# Mutating a minibinder against an Asp23/Gls24 family protein

The target was an Asp23/Gls24 family envelope stress response protein from Cytobacillus. Its binding site was mostly helical, with nonpolar side chains bordered by glutamates and an N-terminal loop.

Target sequence: MRLLDYSNPETKKVTKYIISSIVESNIKYVANSEDEQERITLLKKSSDDVSIFFFEDYIYITAKLSVYAYKGLITDLLIIQKQVMEEIRLFTGLICEGVNLQIEKCMLMAGEKKKDA

Starting sequence of the 93-residue minibinder: DDDNDERDERLKERIEEFKEILDERKDEAKDADEDGEPVAEVIEFFLERLDVYDDRKDALSDRRAERLEKLLGPILKAMYLMVIKALKKRRKD

Folding the sequences together gives this model.
């Protein structure tokens, strides 16, 4: 028996809400080390940056990101990817076959161009 | 296992509370007949997910248990809004 009817528009809306929340939370948890500048964000800081593709009984997630270049960026992205897949399975029961973290913008850290005292 | 009794009891109480609310929302969705059927299906799905969370609560890390608790409220709000929308649509015919 299917857990969700993916042709049902209400199911897709709730699923997108849950999955977008999982993605945003993991980005914040993994990349949030200080109160200064967020190092990884959704491109528009919106759930619209998260796309869900339903294929049979599987889903694929694409998240459009804006990132800063820092040591450990790739490691953090891999952690986010793994945790998102695990939490999607846990919270929704859906089998996520892939999380594509698309880096749409990559910037230098804002404090890198600091003034001399 | 009883090692996480305080957290597990708190999470169990939250899950039971949310199940009661979702059962009520499901009955309300059924009042919208055809317009409410998709909403009732989503609510039934989450009723089943709540049972899975209860079964697995002692295996969750504290961070994931906290995330689960933070997700439940917004999900309930979304379900309520979906029910209201279906009832309004049914009333208009």
């Amino acid at each position: 028996m299917r857990l969700l009817d993916y042709s049902n528009p209400e199911t897709k809306k709730v699923t997108k809400y849950i999955i977008s929340s999982i993605v945003e939370s993991n980005i914040k948890y993994v990349a949030n080390s200080e109160d200064e500048q967020e190092r990884i964000t959704l491109l528009k800081k919106s759930s619209d940056d998260v796309s869900i593709f339903f294929f049979e009984d599987y889903i694929y997630i694409t998240a459009k990101l804006s990132v800063y270049a820092y040591k450990g960026l790739i490691t953090d992205l891999l952690i986010i990817q793994k945790q998102v897949m695990e939490e999607i399975r846990l919270f929704t029961g859906l089998i996520c076959e892939g999380v594509n973290l698309q880096i749409e913008k990559c910037m230098l850290m804002a404090g890198e161009k600091k003034k001399d005292a | 296992d009883d090692d996480n009794d305080e957290r597990d009891e708190r999470l169990k109480e939250r899950i039971e509370e949310f199940k009661e609310i979702l059962d009520e929302r499901k009955d309300e969705a059924k009042d919208a007949d055809e317009d409410g059927e998709p909403v009732a299906e989503v609510i039934e799905f989450f009723l089943e997910r709540l049972d899975v969370y209860d079964d697995r609560k002692d295996a969750l890390s504290d961070r994931r248990a906290e995330r689960l608790e933070k997700l439940l409220g917004p999900i309930l709000k979304a379900m309520y809004l979906m029910v209201i929308k279906a009832l309004k649509k049914r009333r208009k015919d």

The binder met this site mainly through helices 2 and 3. Each variant was compared with the baseline, the best design up to that point. All structures and binding effects described here were computed, not measured.

## 1. I75H

I75H ranked lower than the starting design. In binder helix 3, Ile75 had rested against target Ile18, whereas the histidine variant could not be placed reliably. A polar ring was probably a poor partner for that aliphatic side chain.

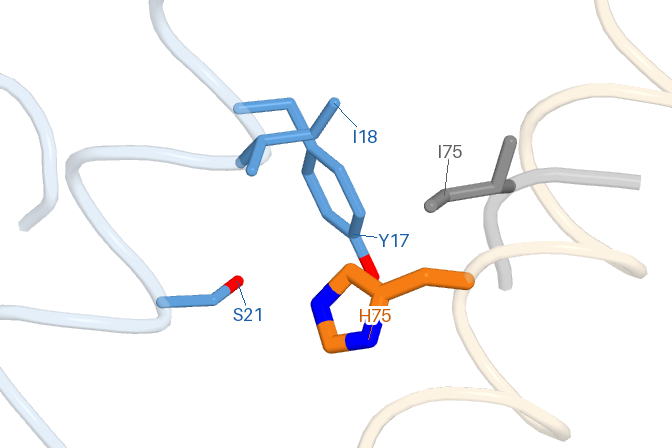
I75H is overlaid on the earlier pose, with the old side chain gray, the new one orange, and target Tyr17, Ile18 and Ser21 blue. Dashes in these pictures mark polar contacts in a single prediction; a bond that most other predictions lack is treated as absent in the text.

## 2. Y53V

Y53V left predicted binding essentially unchanged, and the baseline stayed. Tyr53, in binder helix 2, had touched target Phe91 and hydrogen-bonded to its backbone. Valine lost that bond but lay against target Leu90 and Phe91. Although contacts also changed elsewhere, this suggested that nonpolar contact was sufficient here.

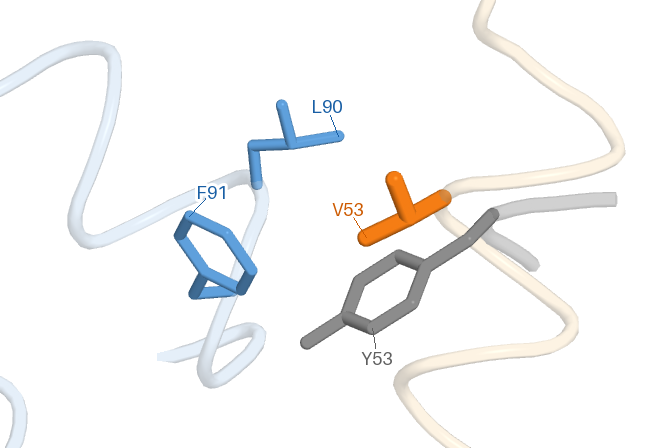
Y53V is shown beside target Leu90 and Phe91.

## 3. Y53W

Y53W was predicted to be tolerated, but was not adopted. Tryptophan preserved the contact with target Phe91 and moved the hydrogen bond to the backbone of target Leu90. The position thus appeared to accept quite different sizes.

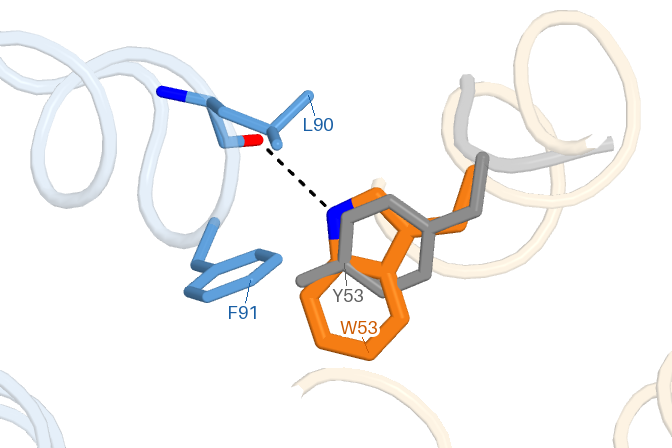
Target Leu90 and Phe91 are drawn with Y53W.

## 4. R64Y

R64Y was computed to be unfavorable. Arg64, in binder helix 3, had formed salt bridges with target Glu86 and Glu87, and with tyrosine no dependable complex emerged. The likely cost was the loss of positive charge facing this acidic pair.

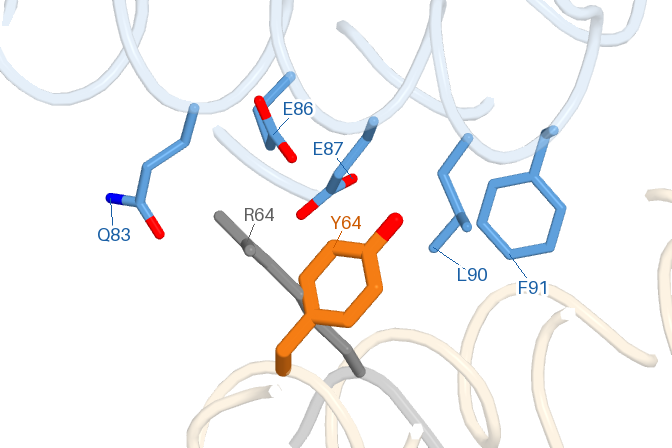
R64Y appears with target Gln83, Glu86, Glu87, Leu90 and Phe91.

## 5. M82Q

M82Q ranked about level with the baseline, which was retained. Met82, in binder helix 3, had touched target Glu10 and Val14, and glutamine still reached Val14. Its methylene groups may have stood in for part of methionine's nonpolar chain.

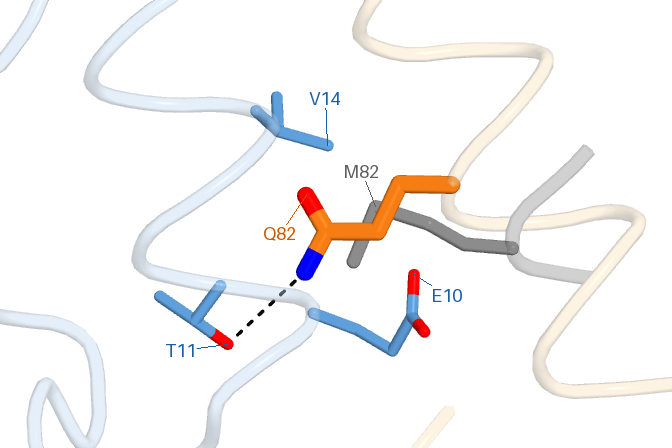
M82Q is shown near target Glu10, Thr11 and Val14, with the old binder overlaid on the new pose.

## 6. E48D

With E48D, predicted binding was about the same, so glutamate stayed. Glu48, in binder helix 2, had only grazed target Met1, while aspartate formed a salt bridge with target Arg2. An ion pair with a terminal loop may have added little because water competes well for such charges.

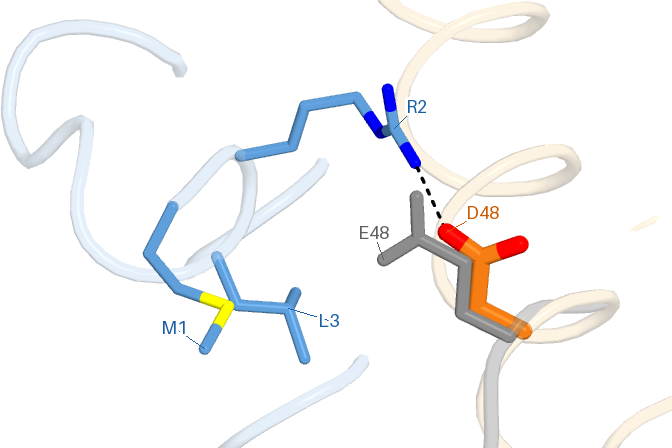
E48D is drawn alongside target Met1, Arg2 and Leu3.

## 7. M82N

M82N reduced predicted binding. Binder Met82 had reached target Glu10 and Val14, but the asparagine variant had no well-defined placement. Since glutamine carries the same amide and had been tolerated, shorter reach was a likelier cause than polarity alone.

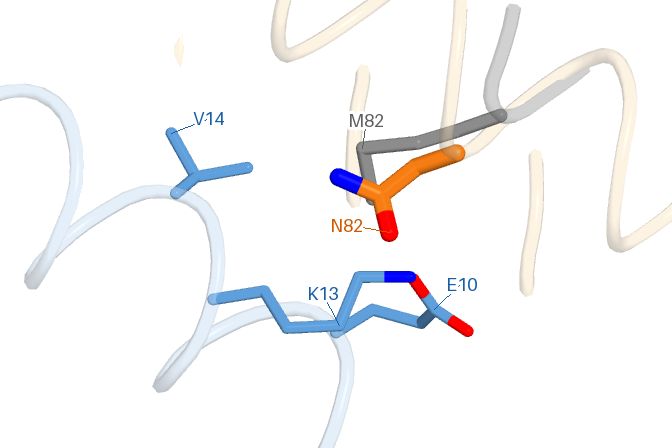
M82N is overlaid on the earlier pose beside target Glu10, Lys13 and Val14.

## 8. R49N

R49N was predicted to be damaging. From binder helix 2, Arg49 had hydrogen-bonded to the backbone of target Leu90 and leaned on target Thr92. With asparagine, the arrangement of the complex became uncertain. Asparagine can donate hydrogen bonds, but was probably too short to span this gap.

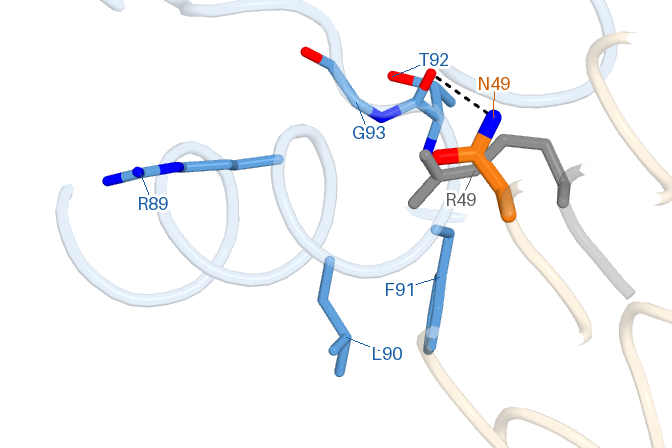
R49N is shown with the target stretch from Arg89 to Gly93.

## 9. R49M

R49M ranked lower than the baseline. No reliable binding mode replaced the one in which binder Arg49 met target Leu90 and Thr92. Methionine offers length without a hydrogen-bond donor, and asparagine the reverse, so the position seemed to need both, or perhaps the charge itself.

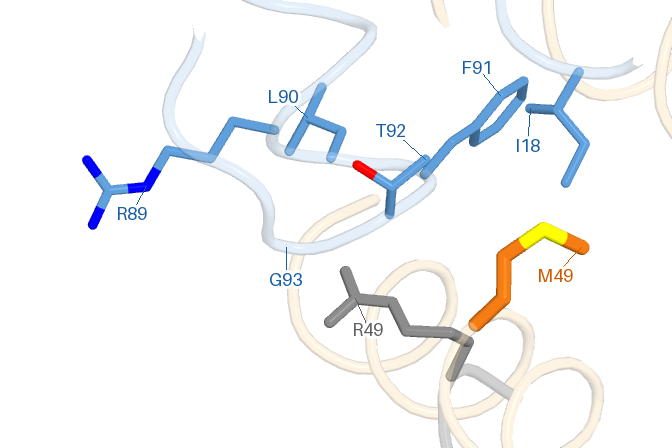
R49M appears with target Ile18 and Arg89 through Gly93.

## 10. E48F

E48F was computed to be neutral and was not kept. Where binder Glu48 had brushed target Met1, phenylalanine found no consistent partner. Together with the aspartate result, this suggested that position 48 contributed little to the interface.

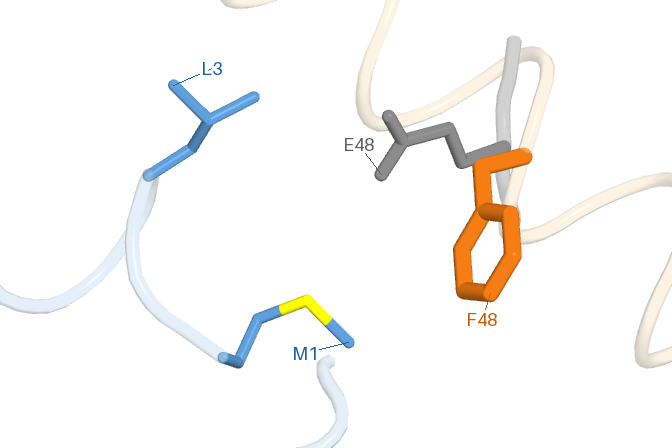
Target Met1 and Leu3 are shown near E48F.

## 11. P74Y

P74Y improved predicted binding and became the baseline. Pro74, in binder helix 3, had touched target Tyr17, while tyrosine reached both Tyr17 and Val14. Binder Leu71 gained contact with target Ile18, although binder Val42 and Met82 lost theirs with Val14. The ring may have covered this nonpolar patch better, and removing proline, which lacks a backbone amide hydrogen, may also have steadied the helix.

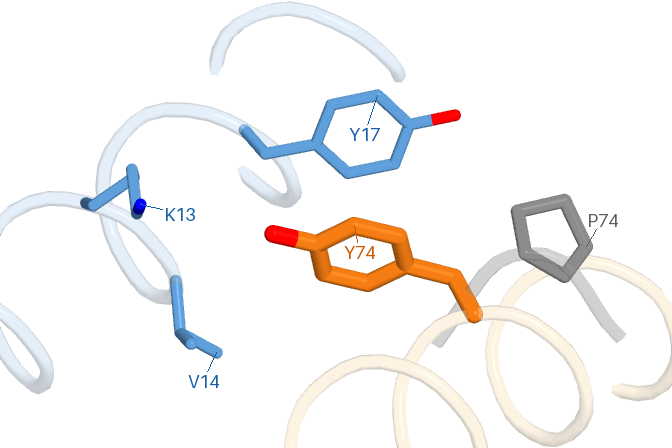
P74Y is drawn with target Lys13, Val14 and Tyr17.

## 12. R49N

On the P74Y baseline, R49N was predicted to be severely damaging. Binder Arg49 had still engaged target Thr92 and the Leu90 backbone, and asparagine again left the complex poorly defined. The tyrosine on helix 3 evidently could not compensate for this loss on helix 2.

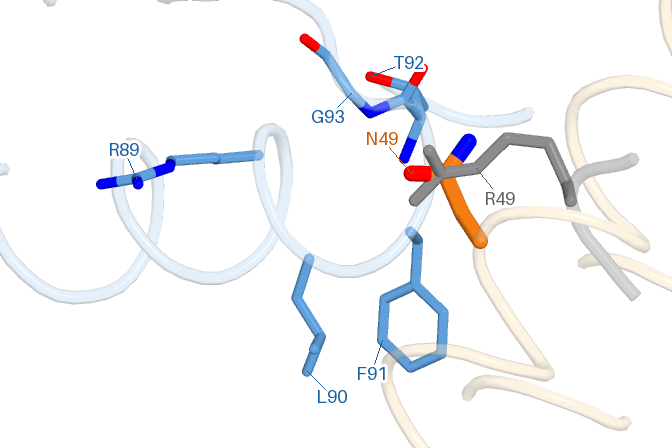
R49N is seen beside target Arg89, Leu90, Phe91, Thr92 and Gly93.

## 13. F45Q

F45Q ranked far lower. In the baseline, Phe45 of binder helix 2 lay against Arg2 and Leu3 of the target's N-terminal loop, whereas the glutamine variant gave no trustworthy placement. A polar amide may have been poorly accommodated against that loop.

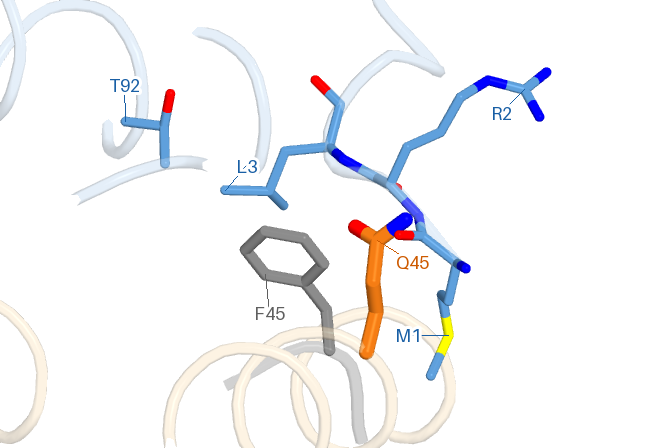
F45Q is overlaid on the earlier pose with target Met1, Arg2, Leu3 and Thr92.

## 14. L60D

Predicted binding was sharply reduced by L60D. Leu60, in the loop between binder helices 2 and 3, had touched target Leu90, and with aspartate the binder's position was unresolved. Leucine's particular nonpolar shape may have mattered, and a short, charged side chain could not reproduce it.

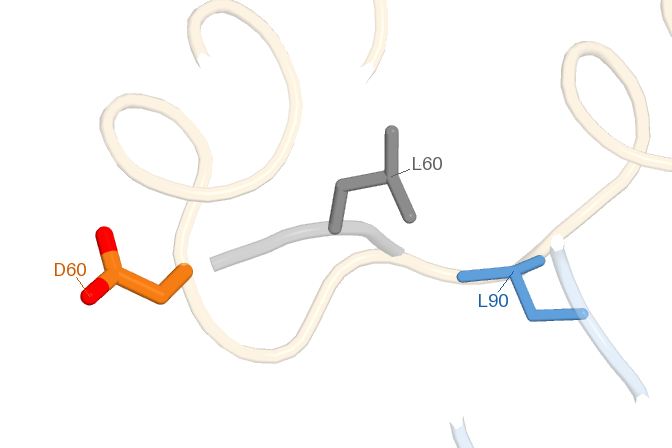
L60D is overlaid on the earlier pose next to target Leu90.

## 15. L60I

L60I was computed to be strongly unfavorable. Isoleucine lost the contact with target Leu90 and made no other lasting one. The binder shifted, and among other changes its Tyr53 lost the hydrogen bond to target Phe91. Hydrophobicity alone was apparently insufficient, perhaps because branching close to the backbone altered the loop.

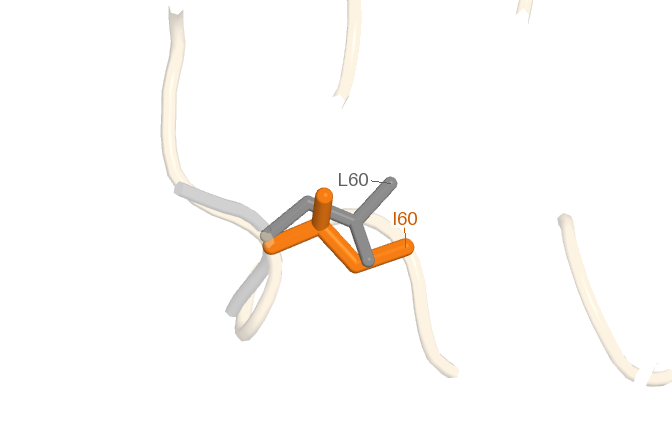
L60I is shown with the old binder overlaid on the new pose and no target residue near enough to draw.

## 16. F45A

F45A was predicted to be advantageous and joined P74Y in the baseline. Binder Phe45 had touched target Arg2 and Leu3, while alanine met Arg2 and Leu4 in a shifted pose. Binder Glu44 gained a salt bridge with target Arg2 and binder Phe46 reached target Phe91, though other contacts were lost, including the hydrogen bond from binder Tyr53. The ring was therefore dispensable. A small nonpolar side chain may have let the helix settle in a way that glutamine did not.

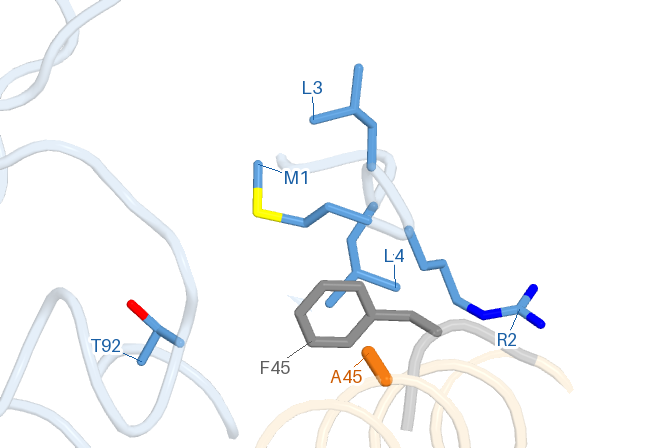
F45A appears with target Met1 through Leu4 and Thr92.

## 17. L71Y

L71Y ranked far lower than the new baseline. Leu71, in binder helix 3, had sat against target Ser21, Ile22 and Phe91, and tyrosine touched the same residues, so the local contacts did not explain the result. The binder did move, however, and its Glu44 and Ala45 lost contact with target Arg2. The larger ring may have pushed it out of register.

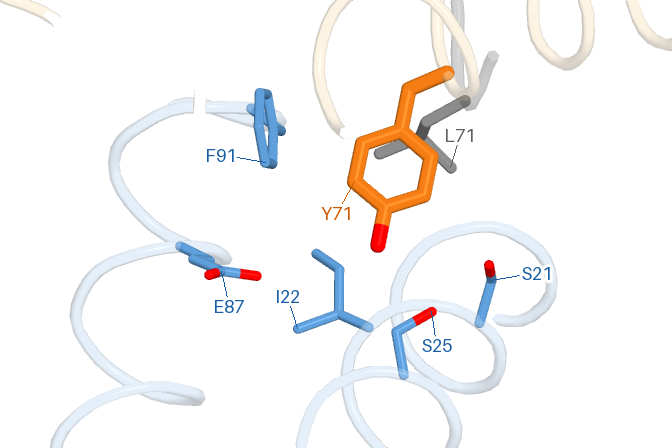
L71Y is shown among target Ser21, Ile22, Ser25, Glu87 and Phe91, with the old binder overlaid on the new pose.

## 18. A78F

A78F greatly improved predicted binding and was kept. Ala78, in binder helix 3, had touched only target Tyr17, whereas phenylalanine spanned Lys13, Val14 and Tyr17. Binder Val39 and Val42 gained contact with target Glu10, and binder Glu41 hydrogen-bonded to target Asn8, while the salt bridge to target Arg2 was lost. The ring probably filled space that alanine had left open, against a surface to which even lysine contributed its aliphatic stem.

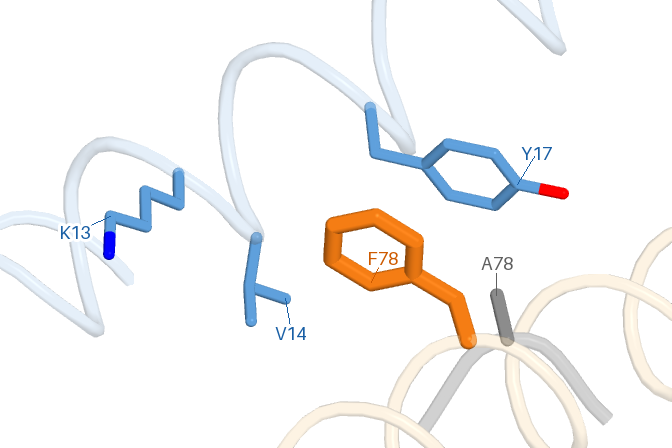
A78F is drawn beside target Lys13, Val14 and Tyr17.

## What this target wants from a binder

The best design carried F45A/P74Y/A78F. It ranked far higher than the start, and its interface was predicted with confidence.

Final sequence: DDDNDERDERLKERIEEFKEILDERKDEAKDADEDGEPVAEVIEAFLERLDVYDDRKDALSDRRAERLEKLLGYILKFMYLMVIKALKKRRKD

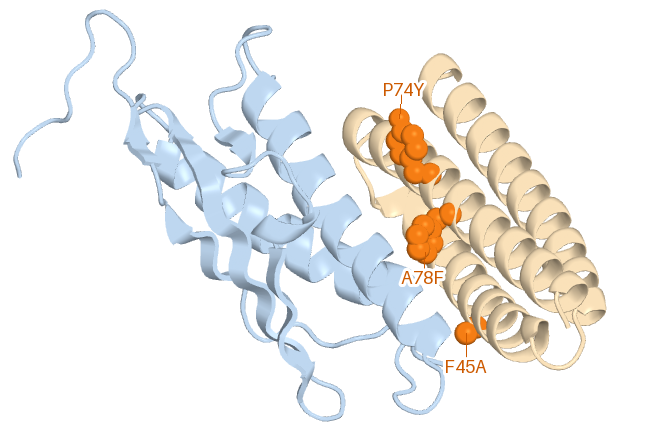
The whole final complex is shown with the target pale blue, the binder pale orange, and the F45A/P74Y/A78F side chains as orange spheres.

The predictions favored aromatic side chains at binder positions 74 and 78, near target Val14 and Tyr17, although in the final complex Tyr74 engaged Tyr17 through a backbone hydrogen bond. They also favored small alanine at position 45, facing the target's N-terminal loop.

Several original binder residues appeared to carry the rest of the interface. Arg49 reached the backbone around target Leu90, and Arg64 paired with target Glu86 and Glu87. Leu71 supplied aliphatic contact with target Ile22 and Phe91, as Ile75 did with target Ile18. Leucine was preferred at loop position 60, and position 82 suited a side chain with the reach of methionine or glutamine. Positions 48 and 53 tolerated every substitution tried.

The predictions argued against replacing either arginine, putting polar groups at 45 or 75, enlarging 71, shortening 82, or exchanging Leu60 even for its isomer.